# Designing a minibinder against an SRPBCC domain protein

The target is an SRPBCC domain-containing protein from the Terrabacteria group, possibly just one domain of it. The site combines methionine-rich strands, short helical stretches and several loops.

Target sequence: MSDGTTAKDAVVIERSFDAPVGLVWQMWTNPEHFKKWYGPHGFTVPVAQMDVRVGGKRLVCMEMQTPDGSMKMWTTGEYTEIVPNERLVYTDSPADENGNVVSPSVYGMPEGFPATTEVTVVLEELGGRTKMVMTHAGMPADSGAGGGWEQSFAKMADHIKAVLNS

Starting binder, 75 residues: SERTRKYVEFVRQFLEQAEDPFVRDVFRRMIEGLRRGDREKLRELVEEYRREARKHGVDYKERYALITQMRKYLQ

Backbone model:
Amino acid sequence: MSDGTTAKDAVVIERSFDAPVGLVWQMWTNPEHFKKWYGPHGFTVPVAQMDVRVGGKRLVCMEMQTPDGSMKMWTTGEYTEIVPNERLVYTDSPADENGNVVSPSVYGMPEGFPATTEVTVVLEELGGRTKMVMTHAGMPADSGAGGGWEQSFAKMADHIKAVLNS
Amino acid sequence: SERTRKYVEFVRQFLEQAEDPFVRDVFRRMIEGLRRGDREKLRELVEEYRREARKHGVDYKERYALITQMRKYLQ
């Protein structure tokens, strides 16, 4: 048994959607869908470059309108596991617009904020619904990221409804 | 002024979405401080928010956006 250290910081969110698993999978893997839901309130996603294959790169920009223009936050990463309709794993790091990893401090993150974190999405279809468990490992529990993810998933649920009713 | 109005509207966006009583109170006082031109109170509020918002579950992206913009206003 390892060193008995306290469990590492992670955000874990379980949420169900009234949708088949293929559609929820598309929310995470199709940039045109991803751009509709990602980000907490006030943020939009002008850029989502997602090469969804193991070893493929991610580059995502979130944008918020501000009094003096806009503010952009870039993240980059790499897909490390892909099991279609079941499991997606990718890394996530603060970045510049060219995809170079930058210090978390560029975006005002506190000292000790991890340079790279990991997102795991596990999907299970149960009847006509999909259960999703998202884990954002390495993210400090008190970062507020859980609230941000919940806001994003509320937007995802709305977008799913719009897609199904179109 | 136009600039002050833009900053009031910016903070109002956060207030409209906030549920936590502490966070809502800080935003209301920021708006009041902006409208009164009370820069010293605004500096105090920004520092209070910086110290305490994390403890109230505010997302780090929202904290960064608000703190950065208020510091610009106070320059």

All structures and binding effects here come from computation, not measurement. Each candidate is built on the best design so far and compared with it, and its replacements carry forward only if it comes out ahead.

## 1. Tyr64Asp and Ala65Pro

In binder helix 4, Tyr64 lies against target Met71, Met73, Tyr107 and Gly108 and hydrogen-bonds to the Val106 backbone. Binder Ala65 touches target Met71. Introducing Tyr64Asp and Ala65Pro sharply decreases predicted affinity.

The aspartate only grazes the target, and the proline adds target Met64, while the binder's Arg54 salt bridge and Tyr60 backbone hydrogen bond disappear. A charge probably suits this greasy patch poorly, and proline may distort the helix.

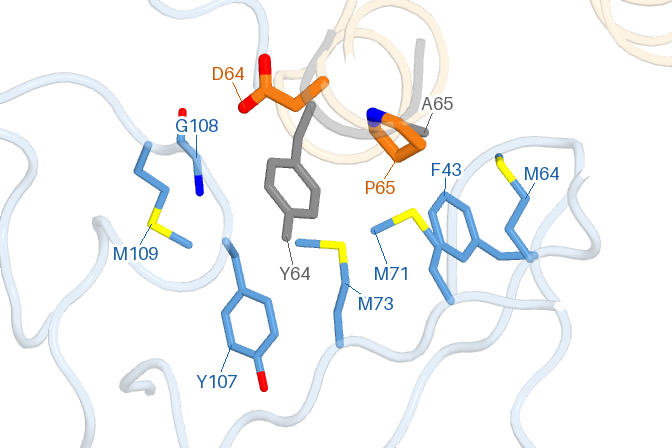
Tyr64Asp and Ala65Pro near target Met64, Met71, Met73 and Tyr107, with old side chains gray, new ones orange and target residues blue. Dashes in these pictures mark polar contacts in a single prediction; some don't hold up in repeat predictions, and the text doesn't count them.

## 2. Tyr60Asp and Tyr64Leu

Binder Tyr60, also in helix 4, contacts target Met109, Phe113 and Met139 and shares a backbone hydrogen bond with Ser143. With Tyr60Asp and Tyr64Leu, affinity will probably decrease.

The aspartate keeps that bond but leaves the hydrophobic cluster. The leucine retains only target Tyr107 and Gly108. Losing the rings' broad nonpolar surfaces is the likely cost.

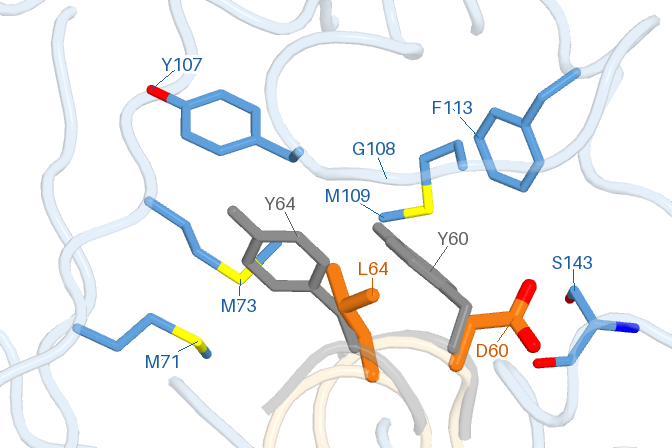
Tyr60Asp and Tyr64Leu beside target Met73, Tyr107, Met109, Phe113 and Ser143.

## 3. Tyr7Lys and Phe10Ile

In binder helix 1, Tyr7 rests on target Pro67 and hydrogen-bonds to Asp68, while Phe10 covers target Met64, Thr66 and Pro67. The Tyr7Lys/Phe10Ile variant looks like a much worse binder in the prediction.

The lysine merely brushes Pro67, and the isoleucine misses Met64. Aromatic faces stack well on proline, which may be why this loop favors the originals.

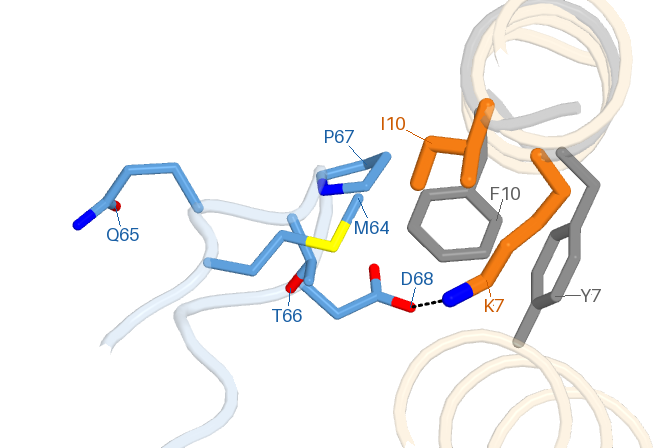
Tyr7Lys and Phe10Ile at target Met64, Thr66, Pro67 and Asp68.

## 4. Asp59Asn and Ala65Lys

Binder Asp59, in the loop before helix 4, touches target Gly144, and binder Ala65 touches target Met71. The modelled interaction of the Asp59Asn/Ala65Lys variant loses a great deal of strength.

Yet the asparagine hydrogen-bonds to the Gly144 backbone, and the lysine adds target Phe43 and Met64. These gains don't explain the result, though putting a charge among hydrophobic residues could be expensive.

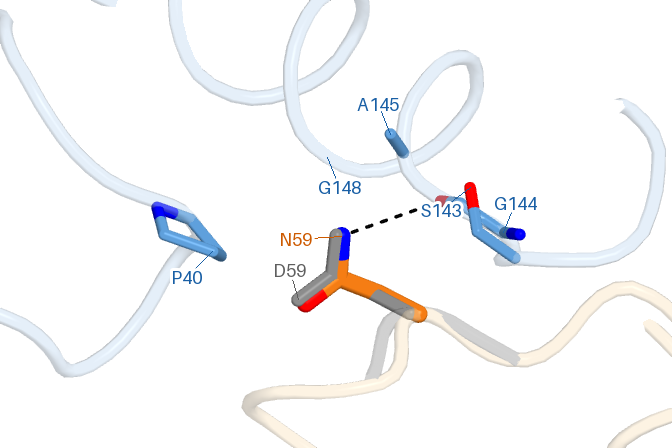
Asp59Asn beside target Ser143, Gly144 and Gly148.

## 5. Gln13Arg and Ala65Val

Binder Gln13, in helix 1, has no lasting target contact, and Ala65 reaches only target Met71. Introducing Gln13Arg and Ala65Val increases predicted affinity, making this the best design so far.

The arginine hydrogen-bonds to the backbone of target Gln65. The valine meets target Phe43, Met64 and Met71, and binder Thr68 and Gln69 now touch Met71 too. Valine plausibly fills the space without lysine's charge or proline's strain, but either replacement could be responsible.

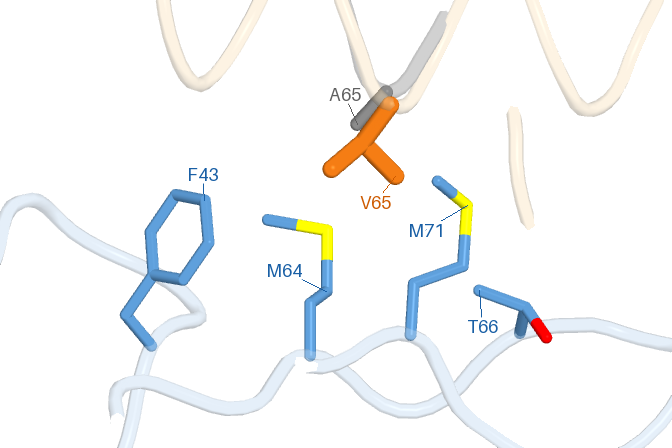
Ala65Val among target Phe43, Met64 and Met71.

## 6. Lys61Leu and Tyr64Lys

Binder Lys61, in helix 4, stretches across target Pro40, Phe43, Met62 and Met73, next to the patch under binder Tyr64. With Lys61Leu and Tyr64Lys, affinity will probably fall steeply.

The leucine loses Pro40 and Met62, and the new lysine loses target Met73 and the Val106 hydrogen bond. Neither seems shaped to cover the original surface.

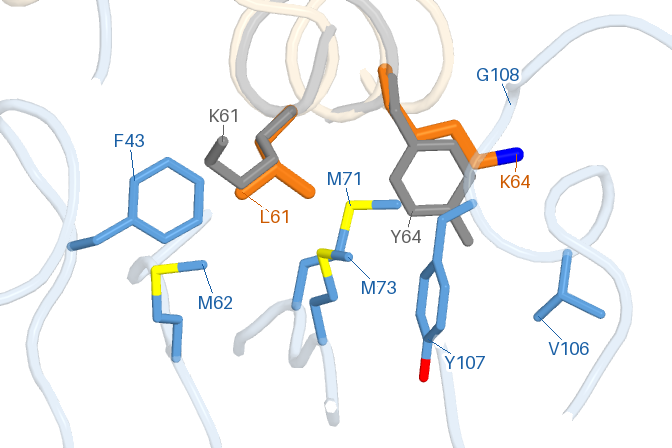
Lys61Leu and Tyr64Lys near target Phe43, Met62, Met73, Val106 and Tyr107.

## 7. Lys6Ala and Gly57Leu

Binder Lys6, in helix 1, now only skims target Pro67, and the binder's loop residue Gly57 skims target Gly144. The Lys6Ala/Gly57Leu variant is predicted to bind about as well as the best design so far, so it is not adopted.

The alanine stays marginal, and the leucine meets target Asp142. A hydrocarbon beside a carboxylate presumably adds little.

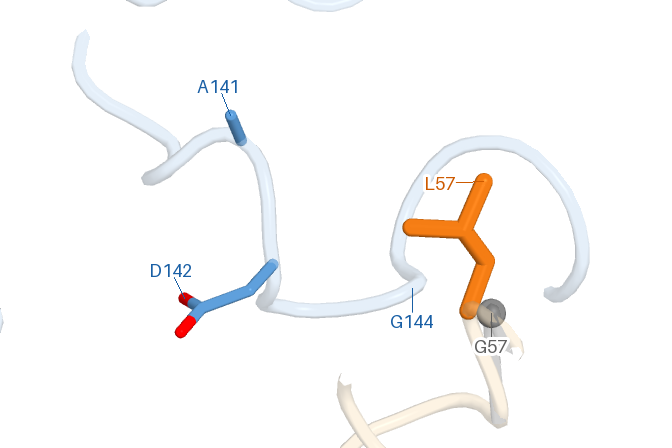
Gly57Leu near target Ala141, Asp142 and Gly144.

## 8. Tyr64Met and Gln69Met

Binder Gln69, in helix 4, contacts target Thr66, Pro67 and Met71, the last shared with binder Tyr64. The computed interaction of the Tyr64Met/Gln69Met variant loses strength.

At position 64, methionine keeps target Met71 and Met73 but gives up Tyr107, Gly108 and the Val106 hydrogen bond. At 69, it trades target Pro67 for Asp68. Hydrophobicity alone seems insufficient.

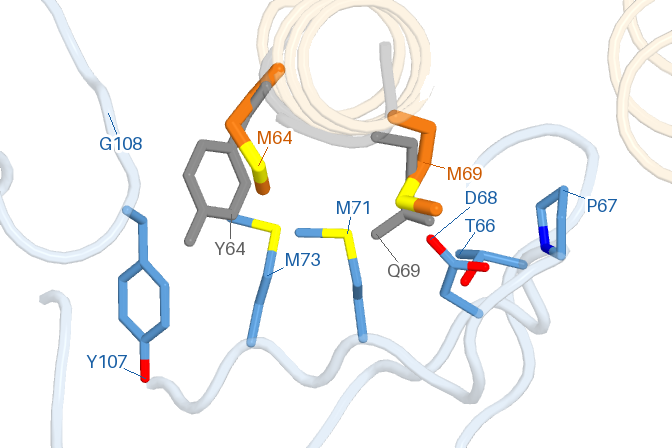
Tyr64Met and Gln69Met with target Pro67, Asp68, Met71, Met73 and Tyr107.

## 9. Tyr7Phe and Asp59Val

Binder Tyr7 engages target Pro67 and Asp68, and binder Asp59 now touches target Gly144 and Gly148. Introducing Tyr7Phe and Asp59Val decreases predicted affinity.

Phenylalanine keeps Pro67 but has no hydroxyl for Asp68. The valine shifts to target Pro40, Gly147 and Gly148, and binder Tyr60 loses target Met139. Aspartate often caps the start of a helix, so replacing it may unsettle helix 4.

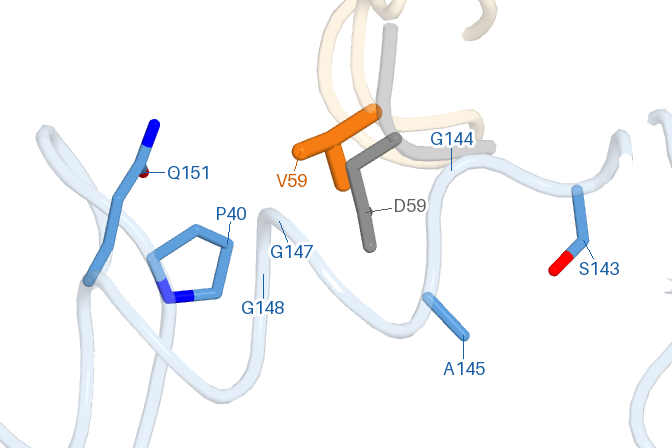
Asp59Val near target Pro40, Gly144, Gly147 and Gly148.

## 10. Val58Ser and Lys61Phe

The binder's loop residue Val58 lightly touches target Ser143 and Gly144, while Lys61 spans target Pro40, Phe43, Met62 and Met73. With Val58Ser and Lys61Phe, affinity will probably drop.

The serine remains peripheral. The phenylalanine exchanges Pro40 and Phe43 for target Tyr107 and Met109, suggesting that a rigid ring cannot follow lysine's path.

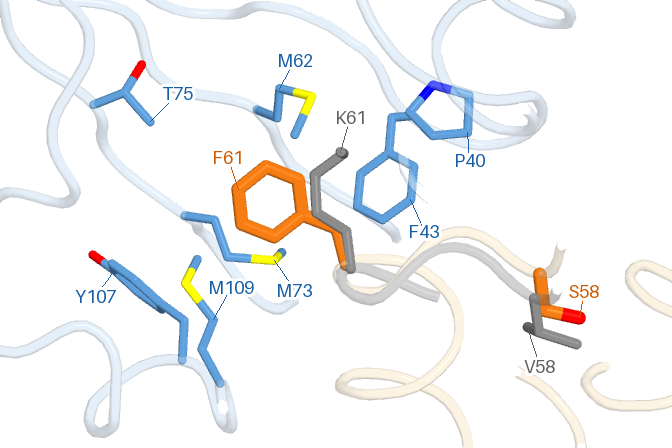
Val58Ser and Lys61Phe with target Pro40, Phe43, Met62, Tyr107 and Met109.

## 11. Asp59Ala and Thr68Arg

Binder Asp59 sits against target Gly144 and Gly148, and binder Thr68, in helix 4, against target Met71. The Asp59Ala/Thr68Arg variant looks like a far weaker binder in the model.

The alanine hardly reaches the target, and binder Tyr60 again loses target Met139. The arginine keeps Met71 but finds no salt bridge. A lost helix cap and an unpaired charge may both contribute.

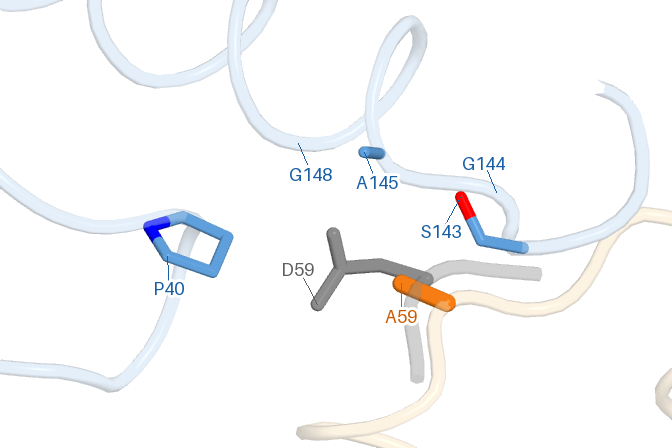
Asp59Ala beside target Ser143, Gly144 and Gly148.

## 12. Tyr7Val and Asp59Glu

These replace the binder's ring at target Pro67 and Asp68 and lengthen its acid at target Gly144 and Gly148. The predicted interaction of the Tyr7Val/Asp59Glu variant loses strength.

The glutamate keeps both glycines and the valine keeps Pro67, but the Asp68 bond passes to binder Gln69, which leaves target Thr66 and Met71. Binder Tyr64 also loses its hydrogen bond. Keeping the charge at 59 is not enough in this pairing.

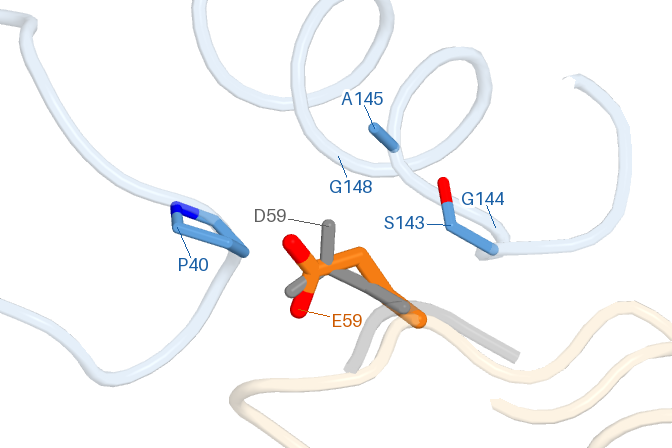
Asp59Glu beside target Gly144, Ala145 and Gly148.

## 13. Phe10His and Lys61Ile

Binder Phe10 covers target Met64, Thr66 and Pro67, and binder Lys61 crosses target Pro40, Phe43, Met62 and Met73. Introducing Phe10His and Lys61Ile greatly decreases predicted affinity.

The isoleucine keeps all of lysine's partners, so its contacts explain little. The smaller, more polar histidine loses Met64, and binder Arg13 and Tyr64 lose their hydrogen bonds, perhaps because the interface shifts.

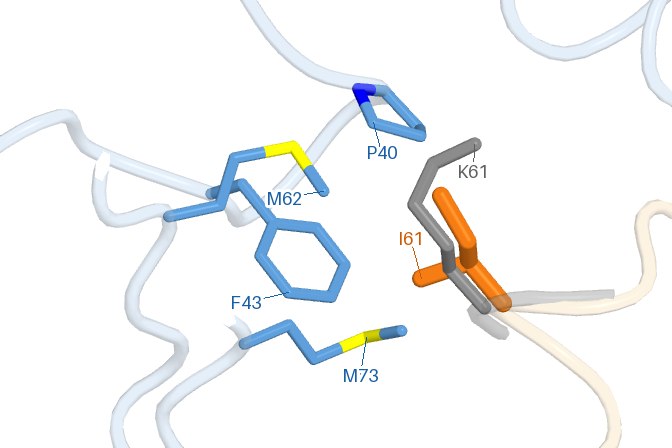
Lys61Ile among target Pro40, Phe43, Met62 and Met73.

## 14. Tyr60Lys and Arg63Asn

Binder Tyr60 nestles against target Met109, Phe113 and Met139. Both it and Arg63, a turn along helix 4, hydrogen-bond to the backbone of target Ser143. With Tyr60Lys and Arg63Asn, affinity will probably decrease substantially.

The lysine holds only Phe113, and the shorter asparagine makes no consistent contact. Losing the Ser143 bonds along with hydrophobic cover likely loosens this end of the helix.

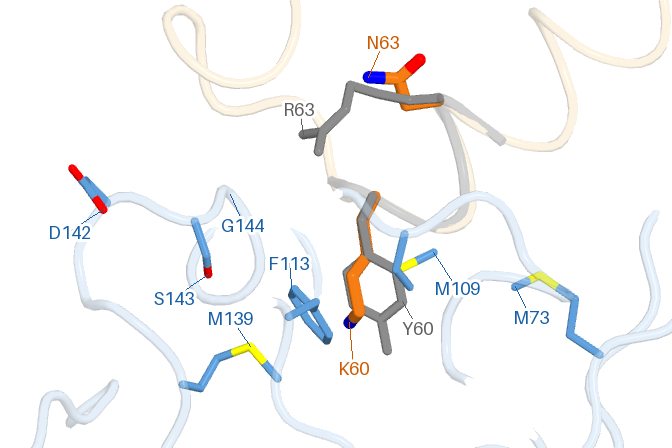
Tyr60Lys and Arg63Asn near target Met109, Phe113, Met139 and Ser143.

## 15. Asp59Ser and Tyr64Leu

Binder Asp59 borders target Gly144 and Gly148, and binder Tyr64 bridges from target Met71 and Met73 to Val106, Tyr107 and Gly108. The Asp59Ser/Tyr64Leu variant looks like a worse binder by prediction.

The serine makes only glancing contacts, and binder Tyr60 loses target Met139. The leucine keeps Met71, Met73 and Tyr107 but cannot hydrogen-bond to Val106. Tyrosine's reach and hydroxyl both seem useful.

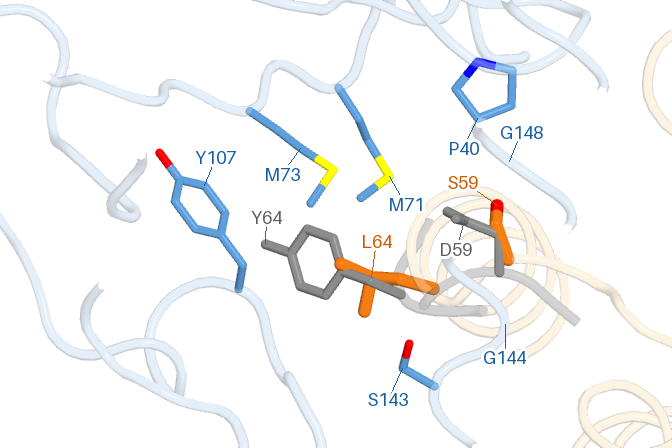
Asp59Ser and Tyr64Leu with target Met71, Met73, Tyr107, Gly144 and Gly148.

## 16. Val58Met and Gln69Met

Binder Val58 just brushes target Ser143 and Gly144, and binder Gln69 meets target Thr66, Pro67 and Met71. The modelled interaction of the Val58Met/Gln69Met variant weakens.

Position 58 gains nothing, and methionine at 69 again swaps Pro67 for target Asp68. An amide is probably a better neighbor for that acidic loop.

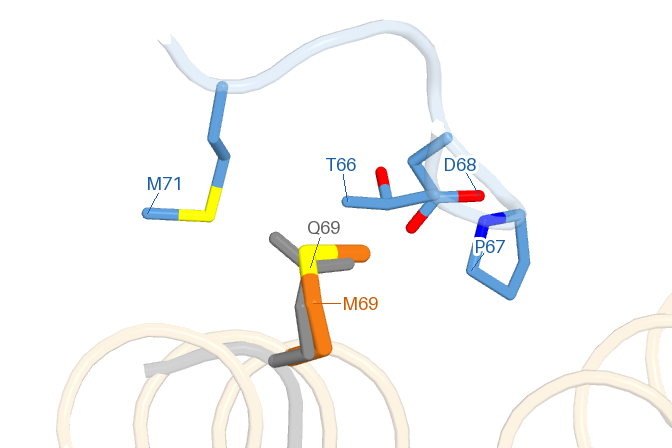
Gln69Met beside target Thr66, Pro67, Asp68 and Met71.

## 17. Arg3Thr and Glu62Gln

Binder Arg3, in helix 1, makes no persistent target contact, and Glu62, in helix 4, only grazes target Phe43. Introducing Arg3Thr and Glu62Gln increases predicted affinity, and both are kept.

The threonine stays off the interface. The glutamine rests on target Pro40 and hydrogen-bonds to Gln151 and the His41 backbone, while binder Gln69 gains a bond to target Asp68. Unlike a carboxylate, an amide can donate hydrogen bonds as well as accept them, a plausible explanation, though Glu62Gln is never tested alone.

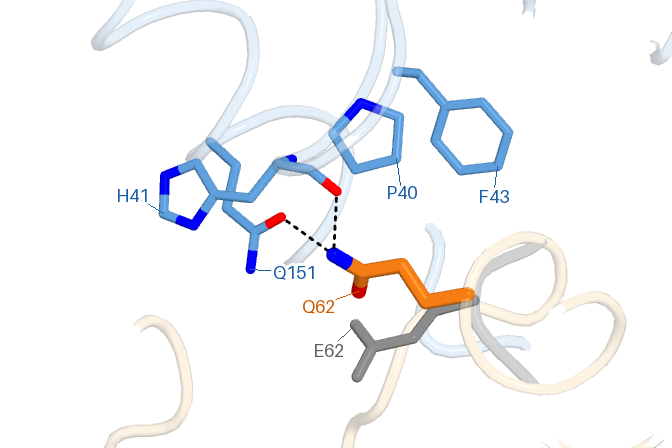
Glu62Gln with target Pro40, His41, Phe43 and Gln151.

## What this target wants

Candidate 17 is the overall best. It carries Arg3Thr, Gln13Arg, Glu62Gln and Ala65Val and is predicted to bind far better than the start, with a confidently modelled interface.

Final sequence: SETTRKYVEFVRRFLEQAEDPFVRDVFRRMIEGLRRGDREKLRELVEEYRREARKHGVDYKQRYVLITQMRKYLQ

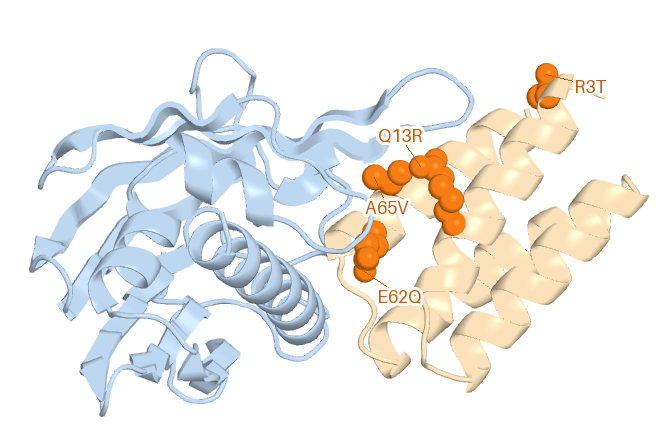
The final complex, with the target pale blue, the binder pale orange and side chains that differ from the start as orange spheres.

Since replacements come in pairs, single-position preferences are inferences. The predictions favor an interface carried by binder helix 4, with large aromatics at Tyr60 and Tyr64 covering the target's methionines and aromatics, a long, flexible Lys61, and a compact hydrophobic Val65. In helix 1, they favor the rings of Tyr7 and Phe10 over the target's Pro67 loop.

Around that core, they favor hydrogen-bonding side chains: binder Arg13 and Arg63 reaching target backbone, Gln62 by target His41 and Gln151, and Gln69 by target Asp68. The final model also has salt bridges from binder Arg54 to target Asp142 and from binder Lys72 to target Asp68.

The predictions argue against replacing the binder's interface aromatics, putting charge at 60, 64 or 65, using proline at 65, or making 61 or 69 purely hydrophobic. They also favor keeping binder Asp59, since every candidate that alters it falls behind.